# Substitutions in a minibinder against a family 3 solute-binding protein

The target is a solute-binding protein family 3/N-terminal domain-containing protein.

Target sequence: MTFKLNRRTVVGAAILALAPVFSAHADALDDIKKRGTIRVGVLSELPPWGFVDASGKNVGYDVDVAELIGKKLGVKVELVSMNVAARIAQVMTGKVDVLAATMGMYPDRAKVVQFTKPYAALSIIVIAKKADNISKLEDLAGKKIGVTRAAAQDTAITQAAPAGATIQRFDDDAAVVQALLAGQVDVIGGNNTYLLNIKKAMPDSTFEQKVVINRQYMGVAMKPGQKEFNARLNQIIDEIKASGELNAISKKWTGQDLPELVTELPGVPFTVQ

Starting binder sequence: MKLDEIMKEAEEIFNKAYNGESVEEIQEEVADYPEDSVVGAYLIEEDGQRYLVLEFNLEGGVLDLNLVRVRAPIPKS

The two are predicted to dock like this:
Amino acid sequence: MTFKLNRRTVVGAAILALAPVFSAHADALDDIKKRGTIRVGVLSELPPWGFVDASGKNVGYDVDVAELIGKKLGVKVELVSMNVAARIAQVMTGKVDVLAATMGMYPDRAKVVQFTKPYAALSIIVIAKKADNISKLEDLAGKKIGVTRAAAQDTAITQAAPAGATIQRFDDDAAVVQALLAGQVDVIGGNNTYLLNIKKAMPDSTFEQKVVINRQYMGVAMKPGQKEFNARLNQIIDEIKASGELNAISKKWTGQDLPELVTELPGVPFTVQ
Amino acid sequence: MKLDEIMKEAEEIFNKAYNGESVEEIQEEVADYPEDSVVGAYLIEEDGQRYLVLEFNLEGGVLDLNLVRVRAPIPKS
């Protein structure tokens, strides 16, 4: 950097002193503790994960996780409601400190945000009666299979369905569940939240998860390079798993025990590298 | 969204980037979309090439499980 001054008789000459520009790459943990509040991005329209109830309050699985994080940090939680497309931009511009916003943990996303360990999983599953001997997609031979048209389970079952299976496609998830309850189909493809609805509609039924077709893990996301904040959040996730609090959240919002959560994902580091 | 709708909308958004809109401007626009069909928009860099990544929710899918991801190289600057 070259700094040159003119040699003139000085009467009020302005010399701009250039202060060093600090990198703003500070660890958010210190800032959050000093501020006394963690700002957490949550979804506004995705039950049971993150949504606004009839009273206008943010609620859901992700919200309960956010509240536990705040409790473990000893800070207040400020929930910032948002649409799905806004998530990455909101954390990257610093409008929130973290996302607890049903964030699927994918390698391309991990290039722009730091994920924690997973706190949840969303599973695409086959649902059938307990008595049905189904452990893999090949066991669907001769079955009537209900799926929501064009869903991930439609694609997976269409590709893998054995000979003699009949695939029936419905316009929405509710129609698929009703077809199962009415006996119109023998099995359905769906997600792990379907089981809560089935149990509410038919408490005496024996429908259960049979095959996991695909599983997406959800992690808390933050700006990259937050080594201490990332480590503390991972510790909190371990604590709420060990205490049973995370399982209680899972039962409350999905009707199911917490599924097994992976200890690693290809292309998605859980710790700042 | 149906796949043909996804491809049409992705092309429209990529054309905005080619015509000089920043990734930040695109992110602000898609955040205001009335439906949750666009679930993400972000920039990655691979081997010196910038890509705009767009993520869409395929019809009948559950958020982030049934994503269609499309990307296009975008000009530097």

All structures and binding effects described here come from computation, not from measurement.

## 1. Y18K+E35V+N66D

The binder's helix residue Y18 and loop residue E35 make no lasting contact with the target, while N66, also in a loop, rests against target A152. Is predicted binding lower or higher after Y18K+E35V+N66D?

Higher. V35 now packs against target V84, D66 stays on A152, and K18 remains off the interface. The added nonpolar contact may help, though no substitution is tested alone. This variant becomes the parent sequence.

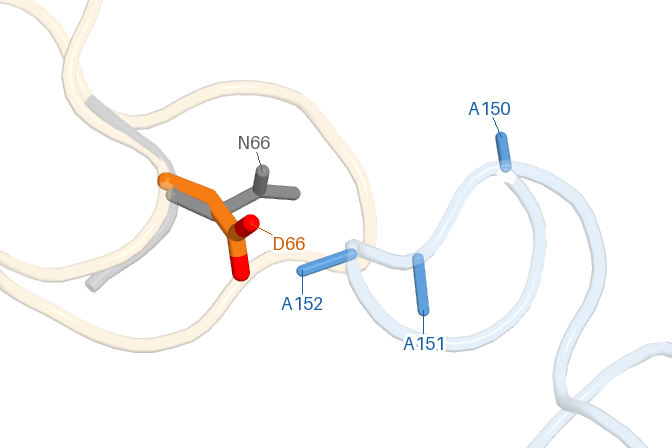
N66D near target A150, A151 and A152, with the old side chain gray, the new one orange and target residues blue. Each close-up shows one of several predicted models, with close polar atoms joined by dashes; the text follows the consensus of the predictions, so the two can differ.

## 2. V39L

V39, in the binder's first strand, packs against target V84 and hydrogen-bonds through its backbone to target R87. Is modelled binding diminished in the V39L variant?

No, it is about the same. Leucine keeps both interactions, as suits a similar nonpolar side chain, and binder V38 gains contact with target A85. The parent sequence stays.

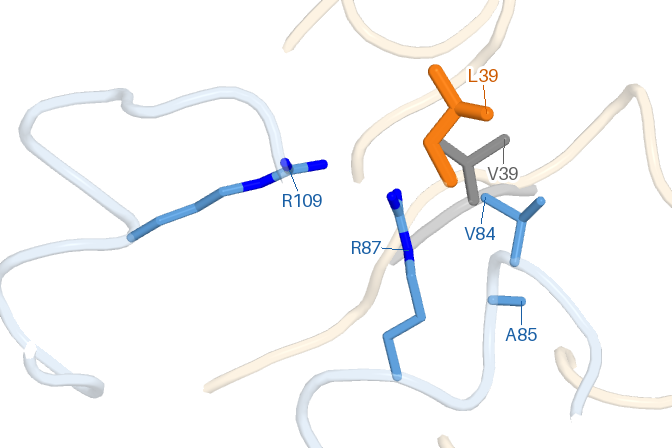
V39L with target V84, A85, R87 and R109.

## 3. V62A

Binder loop residue V62 leans on target L122. Does V62A compromise predicted binding?

No, binding is essentially intact. Alanine only grazes target L122 and N191, so the valine's packing probably contributes little. The substitution is not kept.

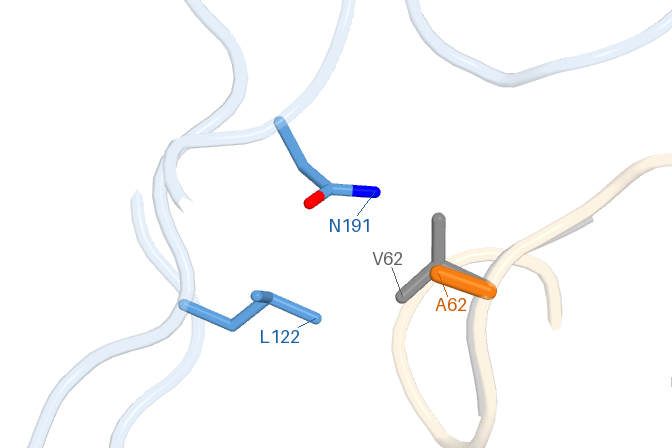
V62A beside target L122 and N191.

## 4. E55K

E55, in the binder's second strand, forms a salt bridge with target R109. Should E55K be avoided?

Yes, predicted binding drops sharply, and the binder has no reliable placement on the target. Lysine removes the salt bridge and would bring a positive charge toward the arginine, which likely explains the loss. The parent sequence stands.

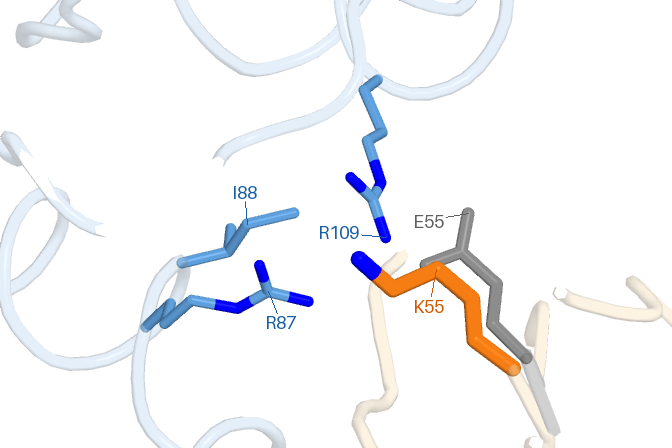
E55K laid onto the earlier design's pose, with target R87, I88 and R109.

## 5. L43E+L63P

Binder L43, in the first strand, just brushes target V112, and loop residue L63 packs against target L46 and V84. Is computed binding lower or higher after L43E+L63P?

Higher. E43 still only brushes V112, and P63 keeps L46 but leaves V84. Binder L65 gains a backbone hydrogen bond to target Y106, while binder D64 stops packing on target G104. Proline may steady the loop in a useful shape, although its effect cannot be separated from that of E43. Both enter the parent sequence.

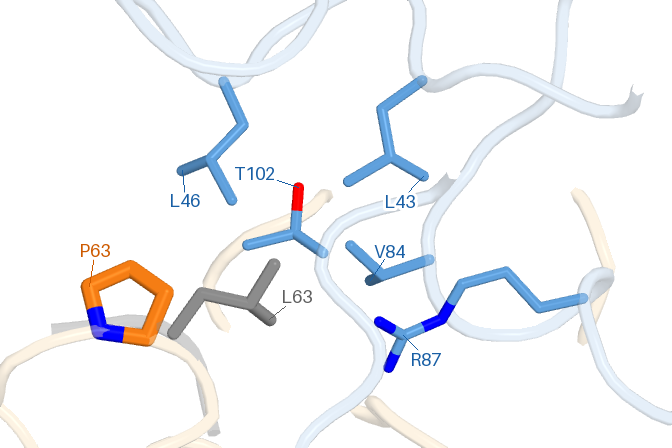
L63P among target L46, V84, R87 and T102.

## 6. Y33H+D64P+L65M

All of these lie in binder loops. Y33 barely reaches target N83. D64 forms salt bridges with target R87 and R109 and hydrogen bonds with the backbone of target G104 and with Y106. L65 also hydrogen-bonds to Y106 and nestles against target L122, I124 and Q216. Is predicted binding diminished in the Y33H+D64P+L65M variant?

Yes, greatly, and no dependable binding position emerges. Proline has neither aspartate's charge nor a backbone NH, making D64P the leading suspect, though the other substitutions may contribute. The variant is dropped.

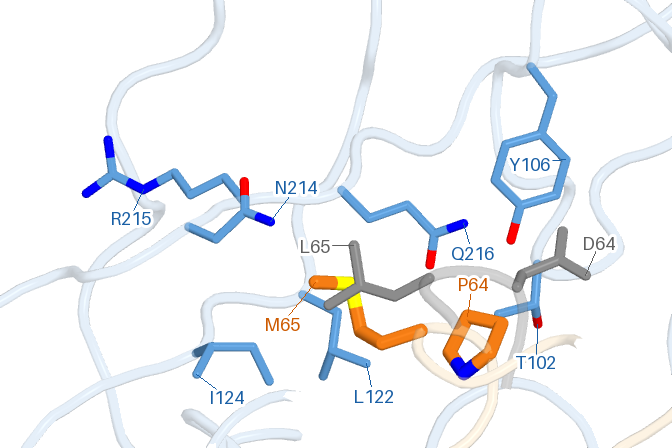
L65M and D64P near target T102, Y106, L122, I124 and Q216.

## 7. Y42E+V53N

Binder Y42, in the first strand, lies against target I88, D108, R109 and V112. V53, in the second strand, hardly touches D108. Does Y42E+V53N compromise modelled binding?

Yes, severely, leaving the binder's placement uncertain. Glutamate probably cannot replace the ring's broad packing, and it would put negative charge near D108. Asparagine might also unsettle the strand. Neither is kept.

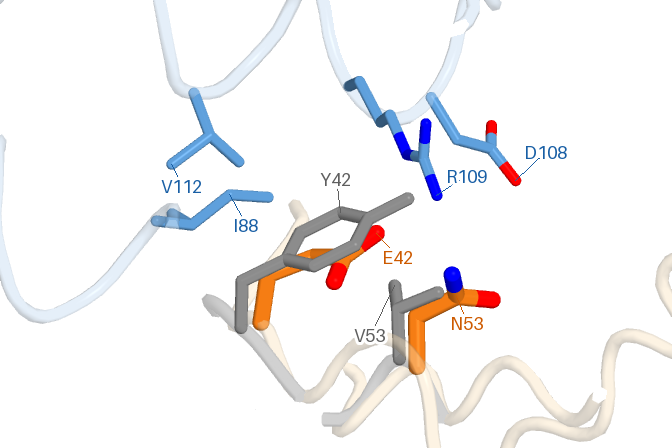
Y42E and V53N with target I88, D108, R109 and V112.

## 8. P63E+L65E+R69V

Binder P63 touches target L46, and L65 sits against target L122, I124 and Q216 while hydrogen-bonding to Y106. R69, in the binder's third strand, packs on target Y106 and D108, close to the like-charged R109. Should P63E+L65E+R69V be avoided?

Yes, predicted binding falls steeply. The binder shifts, with E63 meeting target L122, E65 meeting L122 and A152, and V69 meeting R8. Placing charges on largely nonpolar surfaces is a plausible cause, but the substitutions are not tested separately. The parent sequence is retained.

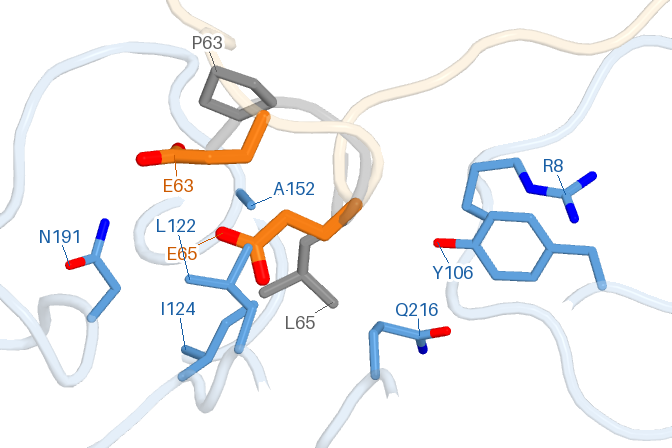
L65E and P63E with target R8, Y106, L122, I124, A152 and Q216.

## 9. E59K

Binder loop residue E59 makes only glancing contact with target A150. Is predicted binding lower or higher after E59K?

Neither; it is essentially the same. The pose moves, and K59 skims target T148, R149 and D171. Binder D64 regains packing on target G104 and D66 hydrogen-bonds to the backbone of target A152, while binder L65 loses its Y106 hydrogen bond and Q216 packing. These changes may offset one another, and E59K is left out.

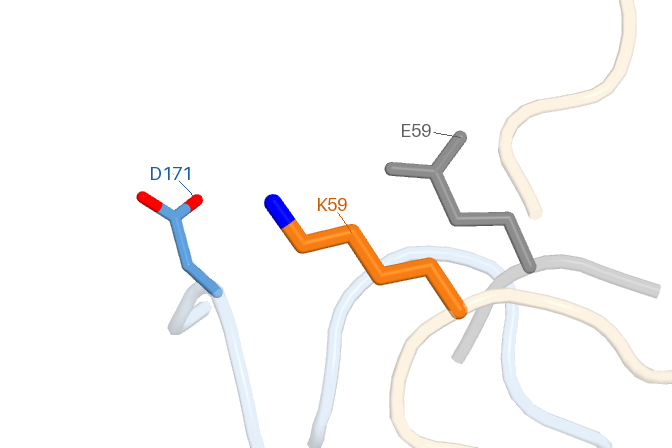
E59K with target D171.

## 10. V38I+V39L+G60Y

Binder loop residues V38 and G60 lie at the fringe, V38 near target V84 and A85, and G60 near target A150, A151 and A152. Binder V39 packs on V84 and hydrogen-bonds to target R87. Is computed binding diminished in the V38I+V39L+G60Y variant?

No, it is about level. I38 packs on A85, Y60 packs on A150, and L39 keeps valine's contacts. Binder D64 gains packing on target G104, but binder L65 loses its hydrogen bond to target Y106. The extra bulk seems to fit without net benefit, and the parent sequence stays.

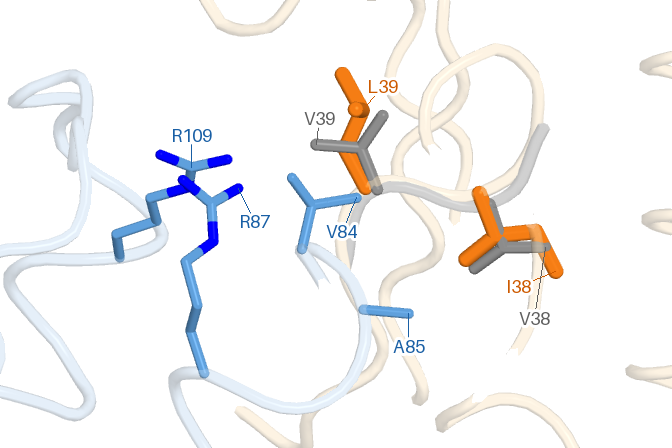
V39L and V38I near target V84, A85 and R87.

## 11. E55I+L67F

Binder E55 pairs with target R109, and L67, in the third strand, rests on target Y106. Does E55I+L67F compromise predicted binding?

Yes, heavily, and no convincing pose remains. As with E55K, the salt bridge is removed, which could be enough, though phenylalanine might also crowd Y106. The variant is set aside.

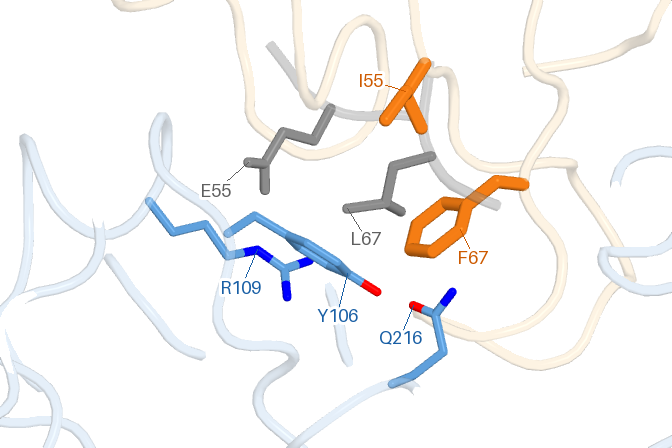
L67F and E55I with target Y106, R109 and Q216.

## 12. V39M+L67T

Binder V39 contacts target V84 and R87, while L67 packs against target Y106. Should V39M+L67T be avoided?

Yes, modelled binding is much weaker. M39 and T67 still touch V84 and Y106, but the backbone hydrogen bond to R87 disappears. So do the hydrogen bond from binder L65 to Y106 and the packing of binder R69 on target D108, although binder D66 gains a hydrogen bond to target A152. The losses suggest a poorer fit that cannot be assigned to either substitution. Neither is carried forward.

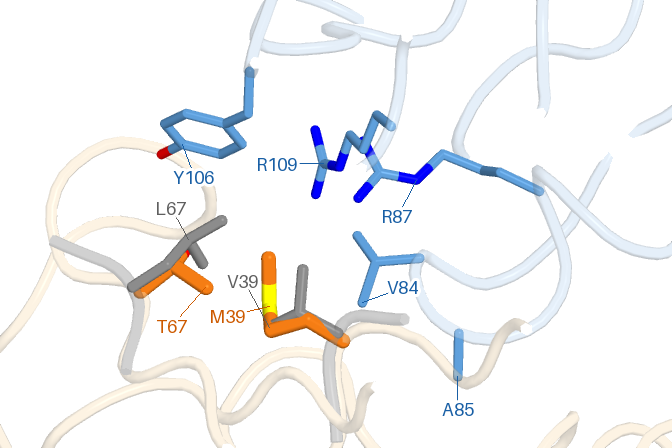
V39M and L67T with target V84, R87 and Y106.

## 13. Y33A+E55W

Binder Y33 only skirts target N83, whereas E55 holds the salt bridge to target R109. Is predicted binding lower or higher after Y33A+E55W?

Far lower, with no trustworthy pose. Lysine, isoleucine and tryptophan at position 55 all accompany this result, pointing to the missing negative charge, although Y33A could contribute here. The parent sequence is unchanged.

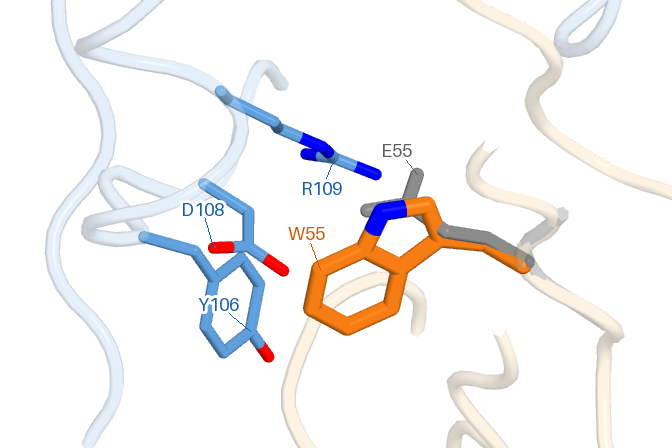
E55W laid onto the earlier design's pose, with target Y106, D108 and R109.

## 14. P63K+R71S

Binder P63 packs on target L46. R71, in the third strand, forms a salt bridge with target D108 but also lies near the like-charged target K111. Is computed binding diminished in the P63K+R71S variant?

Yes, by a wide margin. The binder shifts, K63 stays on L46, and S71 makes a backbone hydrogen bond with target K4. Losing the salt bridge, loosening the loop or adding charge beside L46 could each be responsible. The variant is discarded.

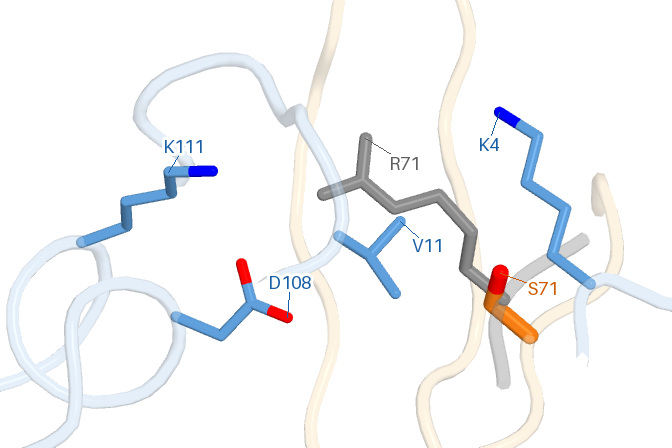
R71S with target K4, V11, D108 and K111.

## 15. D32E+D66Y

In the binder's loops, D32 lightly touches target N83 and D66 rests on target A152. Does D32E+D66Y compromise predicted binding?

Yes, substantially. E32 has no lasting contact, but Y66 spreads over target I124, A152, A156 and N214. Binder A31 gains a backbone hydrogen bond to N83, and binder D64 packs on target G104. These richer contacts do not explain the decline. The parent sequence stays.

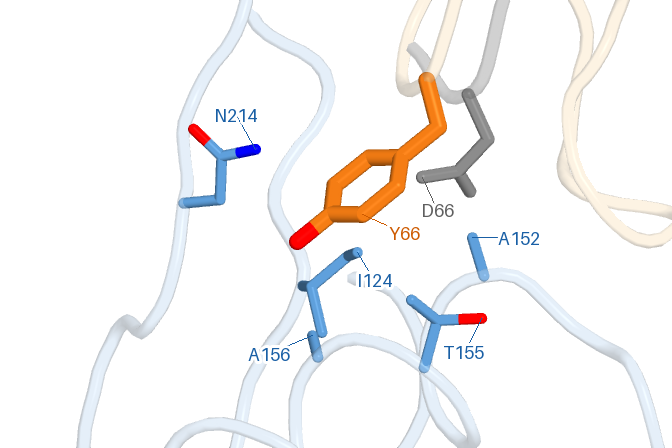
D66Y among target I124, A152, A156 and N214.

## 16. V39L

Binder V39 still packs on target V84 and hydrogen-bonds to target R87, in a parent sequence that has acquired L43E+L63P since variant 2. Should V39L be avoided here?

No, it boosts predicted binding. L39 preserves both interactions, and binder L65 adds packing on target N214. Leucine may seat the binder more snugly, but it was neutral alone in variant 2 and in combination in variant 10, so the benefit may depend on the surrounding sequence. V39L joins the parent sequence.

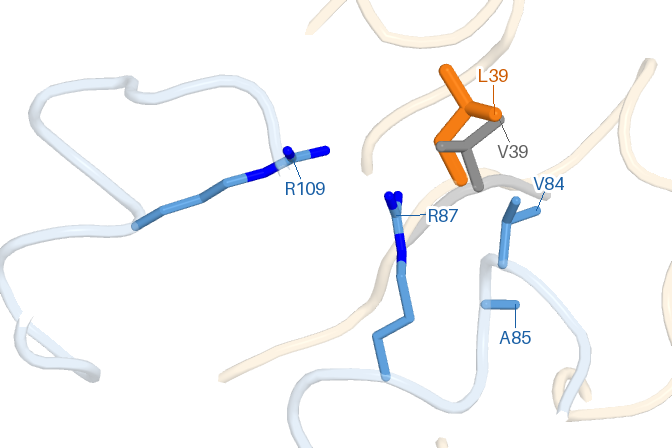
V39L beside target V84, A85, R87 and R109.

## The resulting design and what the target favors

The best design overall is variant 16, carrying Y18K+E35V+V39L+L43E+L63P+N66D. It is predicted to bind far better than the starting binder, with a confidently modelled interface.

Final binder sequence: MKLDEIMKEAEEIFNKAKNGESVEEIQEEVADYPVDSVLGAYEIEEDGQRYLVLEFNLEGGVPDLDLVRVRAPIPKS

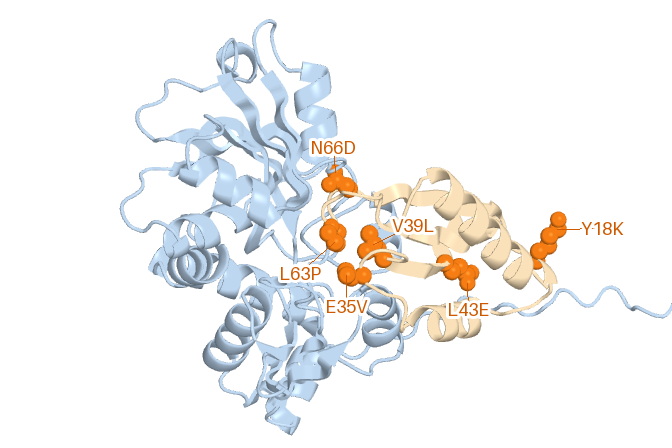
The whole final complex, with the target pale blue, the binder pale orange and side chains that differ from the start shown as orange spheres.

The predictions favor acidic binder residues facing the target's arginines: E55 against R109, and D64 against R87 and R109. The evidence is clearest for E55, whose charge reversal alone is very damaging.

Around these charges, the models favor nonpolar packing. Binder V35 and L39 cover target V84, the ring of Y42 spans target I88 through V112, and P63 meets target L46. Binder L65 fits against target L122 and I124, and L67 against target Y106. Backbone hydrogen bonds from binder L39 to R87 and from D64 and L65 to Y106 complete the fit, and binder R69 pairs with target D108. Binder positions 38, 59, 60 and 62 appear tolerant of the substitutions tried.

The predictions argue against removing the acids at binder positions 55 and 64, placing charges at 42, 63 or 65, or replacing L67, R69 or R71, although most of that evidence comes from combined substitutions. Added bulk and extra contacts, as in the variant with tyrosine at 66, do not by themselves promise better predicted binding.